The target was the ribonuclease P protein component from Candidatus Nealsonbacteria: MLPKINRLKKKKDFEHVLKQGRGLKDGFLSLKFAQNGRDSTRFGFVVGRKVSSKAVIRNKIKRRLRELARVRLGEIKKGFDVVVVAGKGAGVENKEATATIFNHLIIKLLN

The starting binder was a nanobody, numbered sequentially along its chain: DVQLQASGGGSVQAGGSLRLSCVASQNNISNWVFGWYRQVPGSQRERVALIDIGLTSYAGSVEGRFTISRDNAKNSIYLQMNNLKPEDSAVYYCRAMHVNDYWGQGTQVTVSS

Backbone model:
Amino acid sequence: MLPKINRLKKKKDFEHVLKQGRGLKDGFLSLKFAQNGRDSTRFGFVVGRKVSSKAVIRNKIKRRLRELARVRLGEIKKGFDVVVVAGKGAGVENKEATATIFNHLIIKLLN
Amino acid sequence: DVQLQASGGGSVQAGGSLRLSCVASQNNISNWVFGWYRQVPGSQRERVALIDIGLTSYAGSVEGRFTISRDNAKNSIYLQMNNLKPEDSAVYYCRAMHVNDYWGQGTQVTVSS
Repeated sequence: MLPKINRLKKKKDFEHVLKQGRGLKDGFLSLKFAQNGRDSTRFGFVVGRKVSSKAVIRNKIKRRLRELARVRLGEIKKGFDVVVVAGKGAGVENKEATATIFNHLIIKLLN
Repeated sequence: DVQLQASGGGSVQAGGSLRLSCVASQNNISNWVFGWYRQVPGSQRERVALIDIGLTSYAGSVEGRFTISRDNAKNSIYLQMNNLKPEDSAVYYCRAMHVNDYWGQGTQVTVSS
């Protein structure tokens, strides 16, 4: 489970990162990120309805992405708000591809 | 499961060079992220270098002296270490990052002044 201090919660903070942040994209994942002025990095996850119309499926994909971020948290640069956006292709059957693509993107934020 | 075999460590005088190798037990891992890490007794492992498809990154302390590379045909990752310093002495580990993380057993590098 991602620690509470590392969770991006407020809608306005999501919108700020998505609108004003830097973007990286690889396959069906995107990272948007911006400096936040804090001592910790916070993560938010967005799974679009194009991935699945079923909320249960979208929530399963969000949990998968949260776990990928959690296990690398100690290696990630501090002081950023990061939004991970999953698009078409991020289905539950693509666990290995999701991990591969996430790792390719996140290495740009590692210490 | 992927097994990683690290080798190429040894003793060298300051200013010398070593080339570390890490061989993976499986093919078709060319799109995985690989790295070299090092550890001195009593400290946490520190990142030395990372490589993915077409991108490399280095710790500041080794930049300009160390080069990570890969040979997909040999399922191998290399670390060329030039201008070695006593503070580079450590056990060096290779790492593969996928759904799970895989670690090699390590190879000792000792740099004498």

All structures and effects were computed, and none was measured experimentally.

The first mutant carried W32→L + V33→H + R95→H. In CDR1, W32 had no steady partner and V33 lay against target N103 and I107, while R95 in CDR3 formed a salt bridge with target E75. With these substitutions applied, predicted binding was greatly reduced. No reliable binding mode emerged. Loss of the bridging arginine may have contributed, but its effect was not isolated.

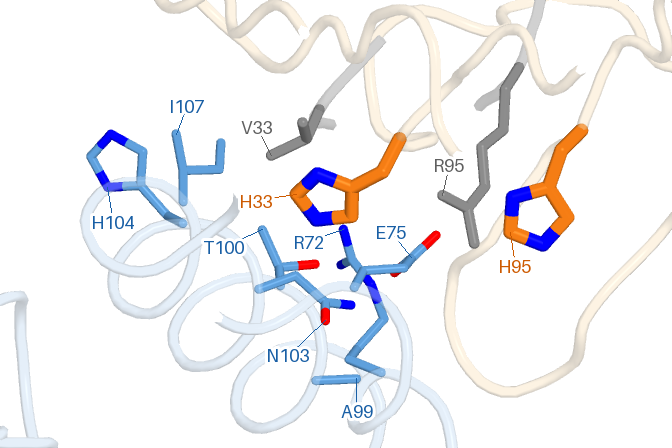
V33→H and R95→H are shown near target E75, N103 and I107, with old side chains gray, new ones orange and target residues blue. Throughout, dashed lines are the polar contacts of just the one model drawn; the text follows the consensus of the predictions, so the two can differ.

V33→Q + V99→K + D101→W again replaced V33, along with two CDR3 residues: V99 touched target K95, E96 and A99, and D101 paired with target R72. The set left the predicted hold far looser than that of the starting design. The mutant could not be placed with confidence, so the cause remained unresolved.

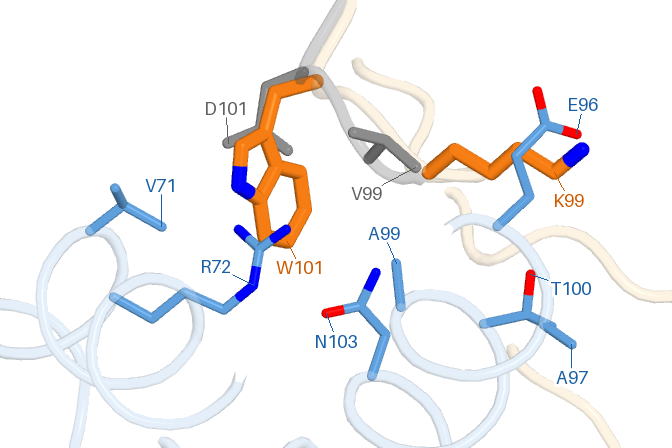
D101→W and V99→K are overlaid on the earlier pose beside target R72, E96 and A99.

N31→G + D52→F + S57→Q + N100→T spanned all three CDRs. N31 had touched target T100 and made a backbone hydrogen bond to target H104, D52 had rested against target I107, and the other two had no steady partners. Following these substitutions, the modelled complex was far more stable, and the mutant became the best design so far. F52 now lay against target H104, G31 and Q57 only grazed the target, and binder T100 made no lasting contact. Framework Y37 and R47 gained contacts, including a salt bridge from R47 to target E75. Replacing a carboxylate beside a hydrophobic side chain with an aromatic ring plausibly helped, although no substitution was tested alone.

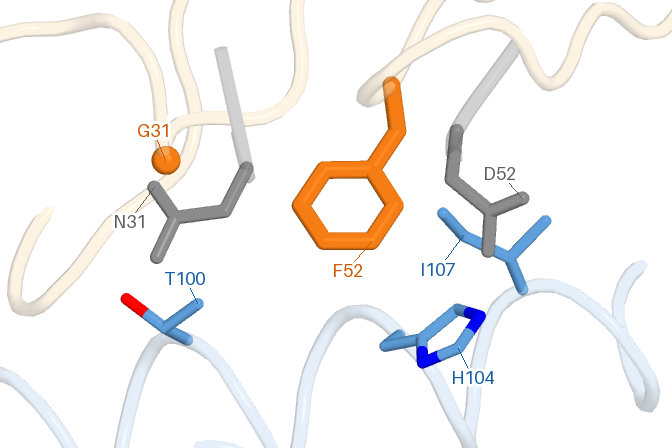
D52→F and N31→G are shown with target T100, H104 and I107.

On that background came Q57→N + V99→I + D101→G. Q57 in CDR2 had brushed target I107 and L110, V99 had touched target K95, E96 and A99, and D101 had bridged to target R72. The combination yielded a far tighter predicted binder and was carried forward. N57 hydrogen-bonded to target N111 and the L110 backbone, I99 stayed against target K95 and E96, and G101 grazed target V71. The shorter amide may have suited the end of the target helix, and the D101 salt bridge appeared dispensable in this combination.

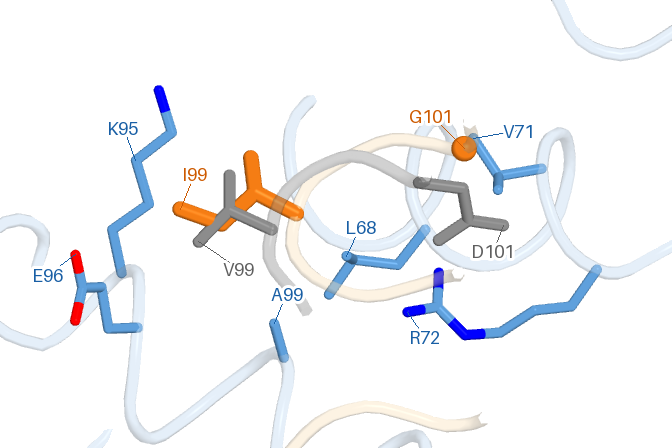
V99→I and D101→G are shown with target V71, R72, K95 and E96.

The next mutant was V33→P + L50→H + T100→S + G101→P. V33 had contacted target N103, L50 in CDR2 had skimmed target E75, I107 and L110, and binder T100 and G101 had grazed target V71. With these changes, the binder was predicted to grip far worse. It found no dependable orientation, possibly because the prolines distorted the backbone.

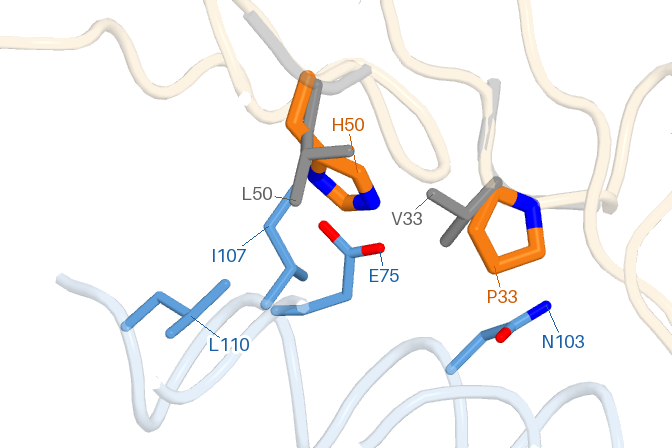
L50→H and V33→P are overlaid on the earlier pose near target E75, N103, I107 and L110.

I99→D altered only the CDR3 residue lying against target K95 and E96. With it applied, computed binding was sharply reduced. No credible complex was obtained. Aspartate probably gave up nonpolar contact while bringing a negative charge close to target E96.

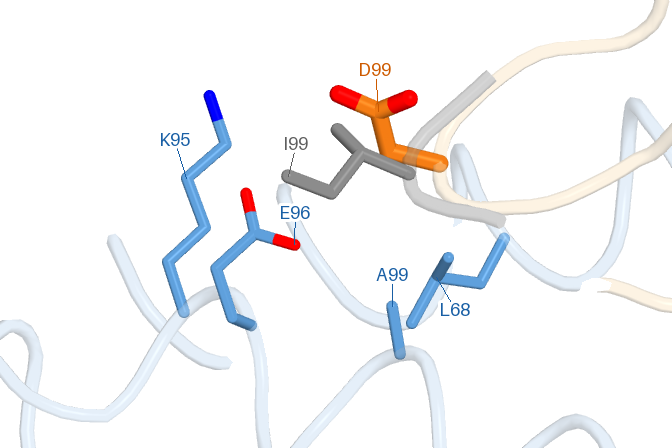
I99→D is shown with target K95, E96 and A99.

T100→L changed the neighbouring binder residue, which lightly touched target V71. It left the predicted hold about as it was and was not kept. Leucine made the same marginal contact, suggesting that this side chain contributed little, and N57 lost its bond to the target L110 backbone.

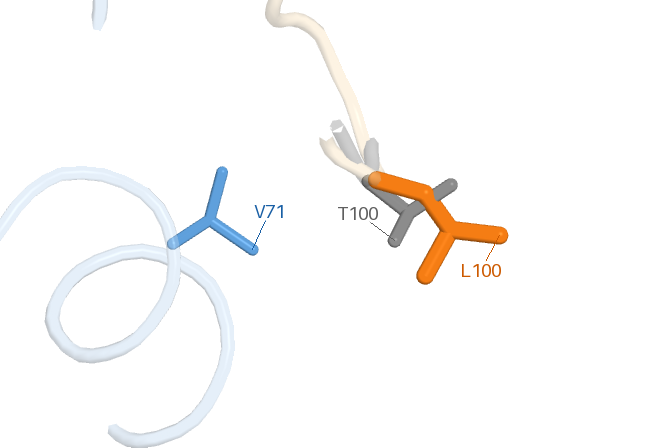
Binder T100→L is shown beside target V71.

H98→N replaced a CDR3 histidine that nestled against target E96 and A99 and hydrogen-bonded to target T100, the E96 backbone and, through its own backbone, R72. Following this substitution, the modelled complex was far less stable. Of those contacts only the bond to R72 survived, and binder M97 also lost its packing against that arginine. Asparagine apparently lacked the reach and ring surface to bond and pack at once.

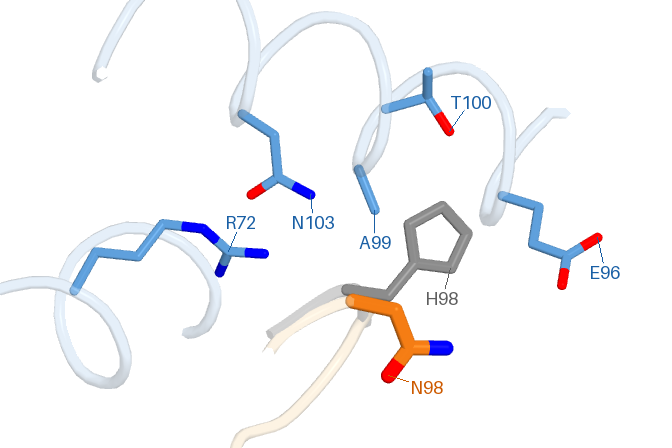
H98→N is shown with target R72, E96, A99 and T100.

V33→L enlarged the CDR1 side chain resting on target N103. This substitution yielded a tighter predicted binder, which became the best design so far. Leucine touched the same residue, so the contacts did not explain the gain, though it may have filled the space more fully.

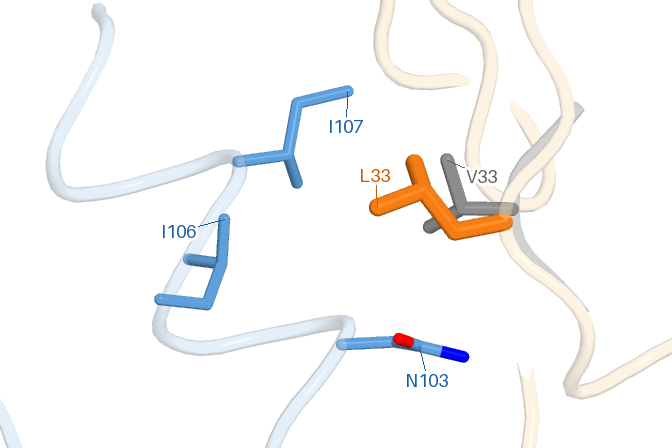
V33→L is shown with target N103, I106 and I107.

G31→S + R95→V + M97→Y + T100→F followed. G31 and M97 had made backbone hydrogen bonds to target N103, and M97 had also covered target V71, R72 and E75. R95 had bonded to target E75 and the V71 backbone, while binder T100 had only brushed V71. With this set, the binder was predicted to grip worse. S31 gained a hydrogen bond to target T100 and Y97 one to target E75, but V95 scarcely reached E75, and H98 lost its bond to target T100. The new bonds probably did not make up for these losses, which included the R95 salt bridge.

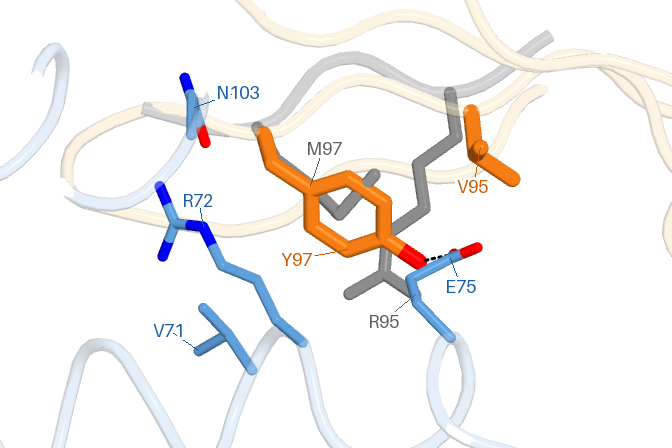
M97→Y and R95→V are shown with target V71, R72, E75 and N103.

R95→L + M97→R + H98→Y replaced three CDR3 residues that together engaged target V71, R72, E75, E96, A99, T100 and N103. With these substitutions applied, expected binding was greatly reduced. The binder's position became uncertain, consistent with the earlier sensitivity of H98, though any of the three could have contributed.

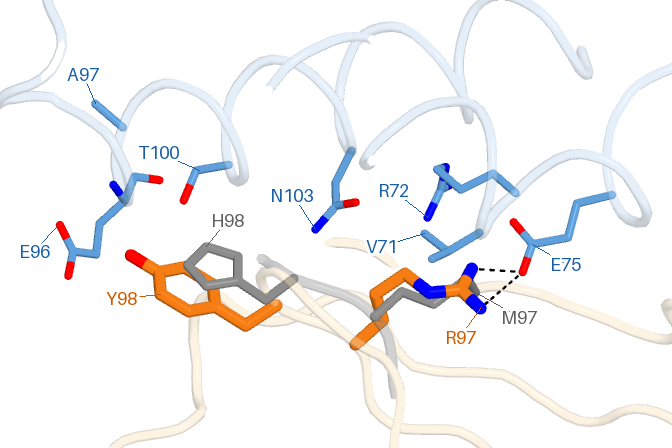
H98→Y and M97→R are shown with target R72, E75, E96 and T100.

F52→H + L55→I + N57→Q + H98→D paired another replacement of H98 with three in CDR2. F52 had covered target T100, N103, H104 and I107, L55 had touched target I107, and N57 had bonded to target N111. The set left the predicted hold far looser than in the best design so far. H52 kept its neighbours and added hydrogen bonds, and I55 also reached target H104. However, Q57 lost the bond to N111, and D98 retained only its backbone bond to target R72. The resemblance to H98→N suggested that position 98 was a major cause.

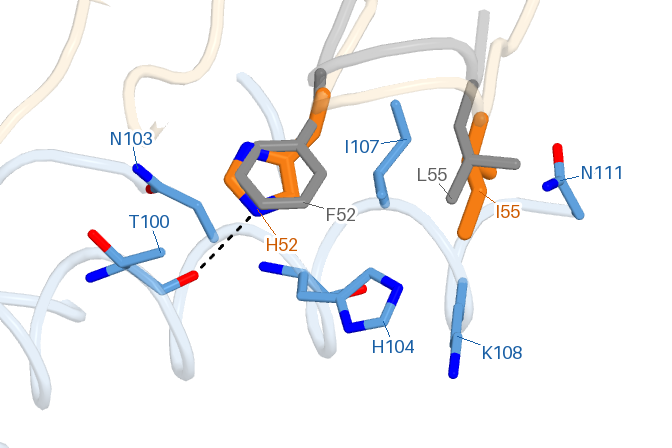
F52→H and L55→I are shown with target T100, N103, H104 and I107.

In G31→P + W32→H + T56→H, the outgoing G31 and T56 had made backbone hydrogen bonds to target N103 and N111, respectively, and W32 had grazed N103. Following these substitutions, the computed complex was far less stable. The local contacts persisted, but R47 lost its salt bridge to target E75 and H98 its contacts with target E96. An altered CDR1 conformation may have shifted the binder.

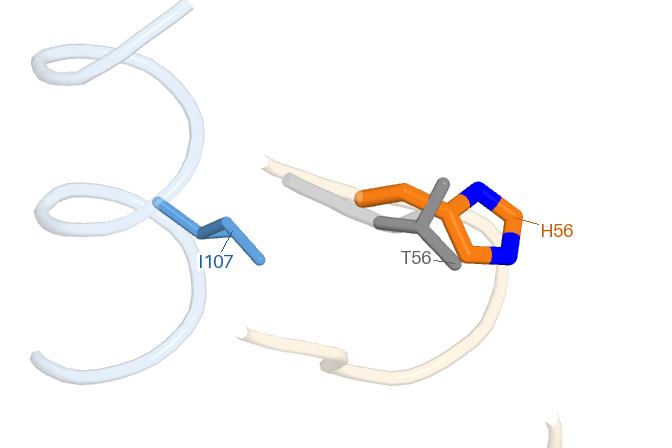
T56→H is shown with target I107.

G31→D + F52→Q + M97→Y changed one residue in each CDR, all of which had contacted target N103, with F52 and M97 also covering their respective patches. The combination yielded a far looser predicted binder. No well-defined complex formed in the model. Loss of the aromatic ring at 52 and crowding at 31 were both possible causes.

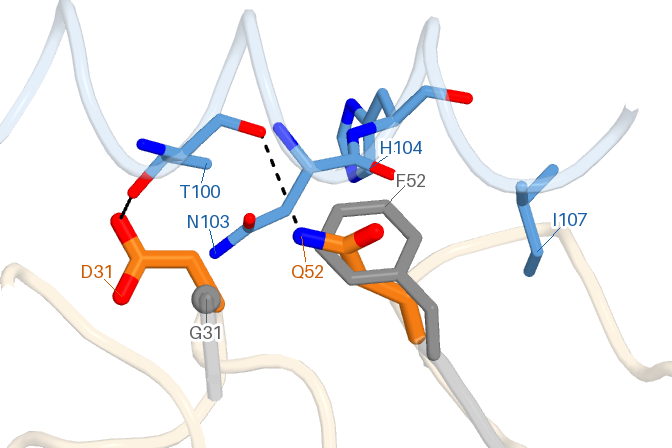
F52→Q and G31→D are shown with target T100, N103, H104 and I107.

I99→T returned to the residue against target K95 and E96. With it, the binder was predicted to grip about the same, and isoleucine was retained. Threonine preserved both contacts, suggesting that an uncharged, β-branched side chain sufficed where aspartate had not.

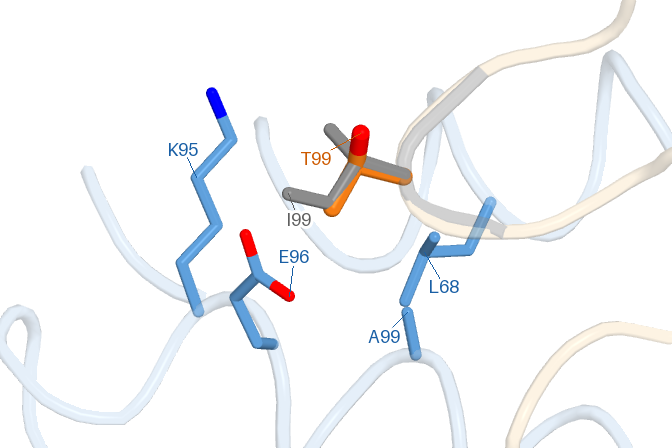
I99→T is shown with target K95, E96 and A99.

L33→N + M97→Y + I99→R + G101→L replaced residues that had touched, in order, target N103, the V71/R72/E75 patch, K95 and E96, and the edge of V71. With these substitutions applied, predicted binding was greatly reduced. The mutant had no trustworthy placement, perhaps because three bulkier side chains crowded CDR3.

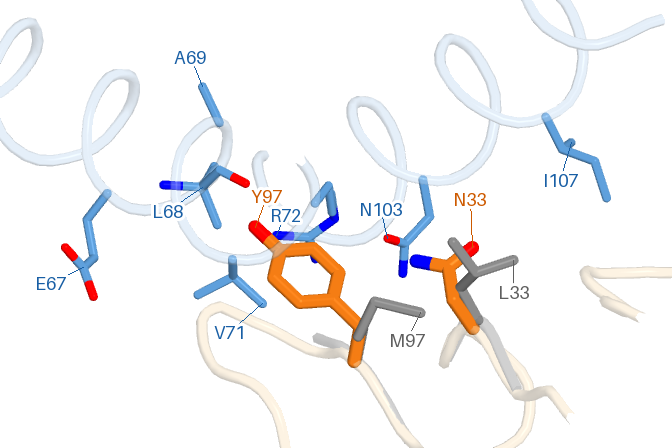
M97→Y and L33→N are overlaid on the earlier pose near target V71, R72, N103 and I107.

The best design overall carried N31→G + V33→L + D52→F + S57→N + V99→I + N100→T + D101→G. Its interface was modelled with confidence, and it was predicted to bind far better than the starting nanobody: DVQLQASGGGSVQAGGSLRLSCVASQNNISGWLFGWYRQVPGSQRERVALIFIGLTNYAGSVEGRFTISRDNAKNSIYLQMNNLKPEDSAVYYCRAMHITGYWGQGTQVTVSS

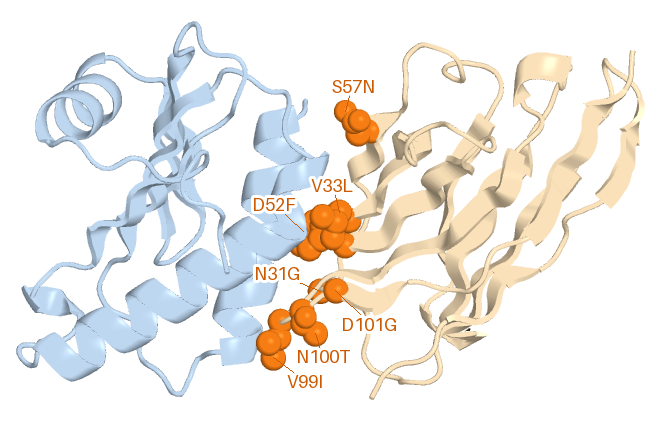
The final complex is shown with the target pale blue, the binder pale orange and side chains that differ from the start as orange spheres.

The predictions favored a binder that met the target helices with H98 against target E96, A99 and T100, with M97 across target V71, R72 and E75, and with Y37, R47 and R95 bonding to target E75. Single substitutions supported histidine at binder position 98, leucine over valine at 33 and an uncharged, branched residue at 99, whereas position 100 accepted threonine or leucine. Evidence from combinations, and therefore less certain, favored glycine at 31 and 101, an aromatic ring at 52 over target H104 and I107, and asparagine at 57 near target N111. The predictions disfavored asparagine at 98 and aspartate at 99, as well as every combination that replaced R95 or H98, introduced proline, or put a polar residue at 33 or a positive charge at 99.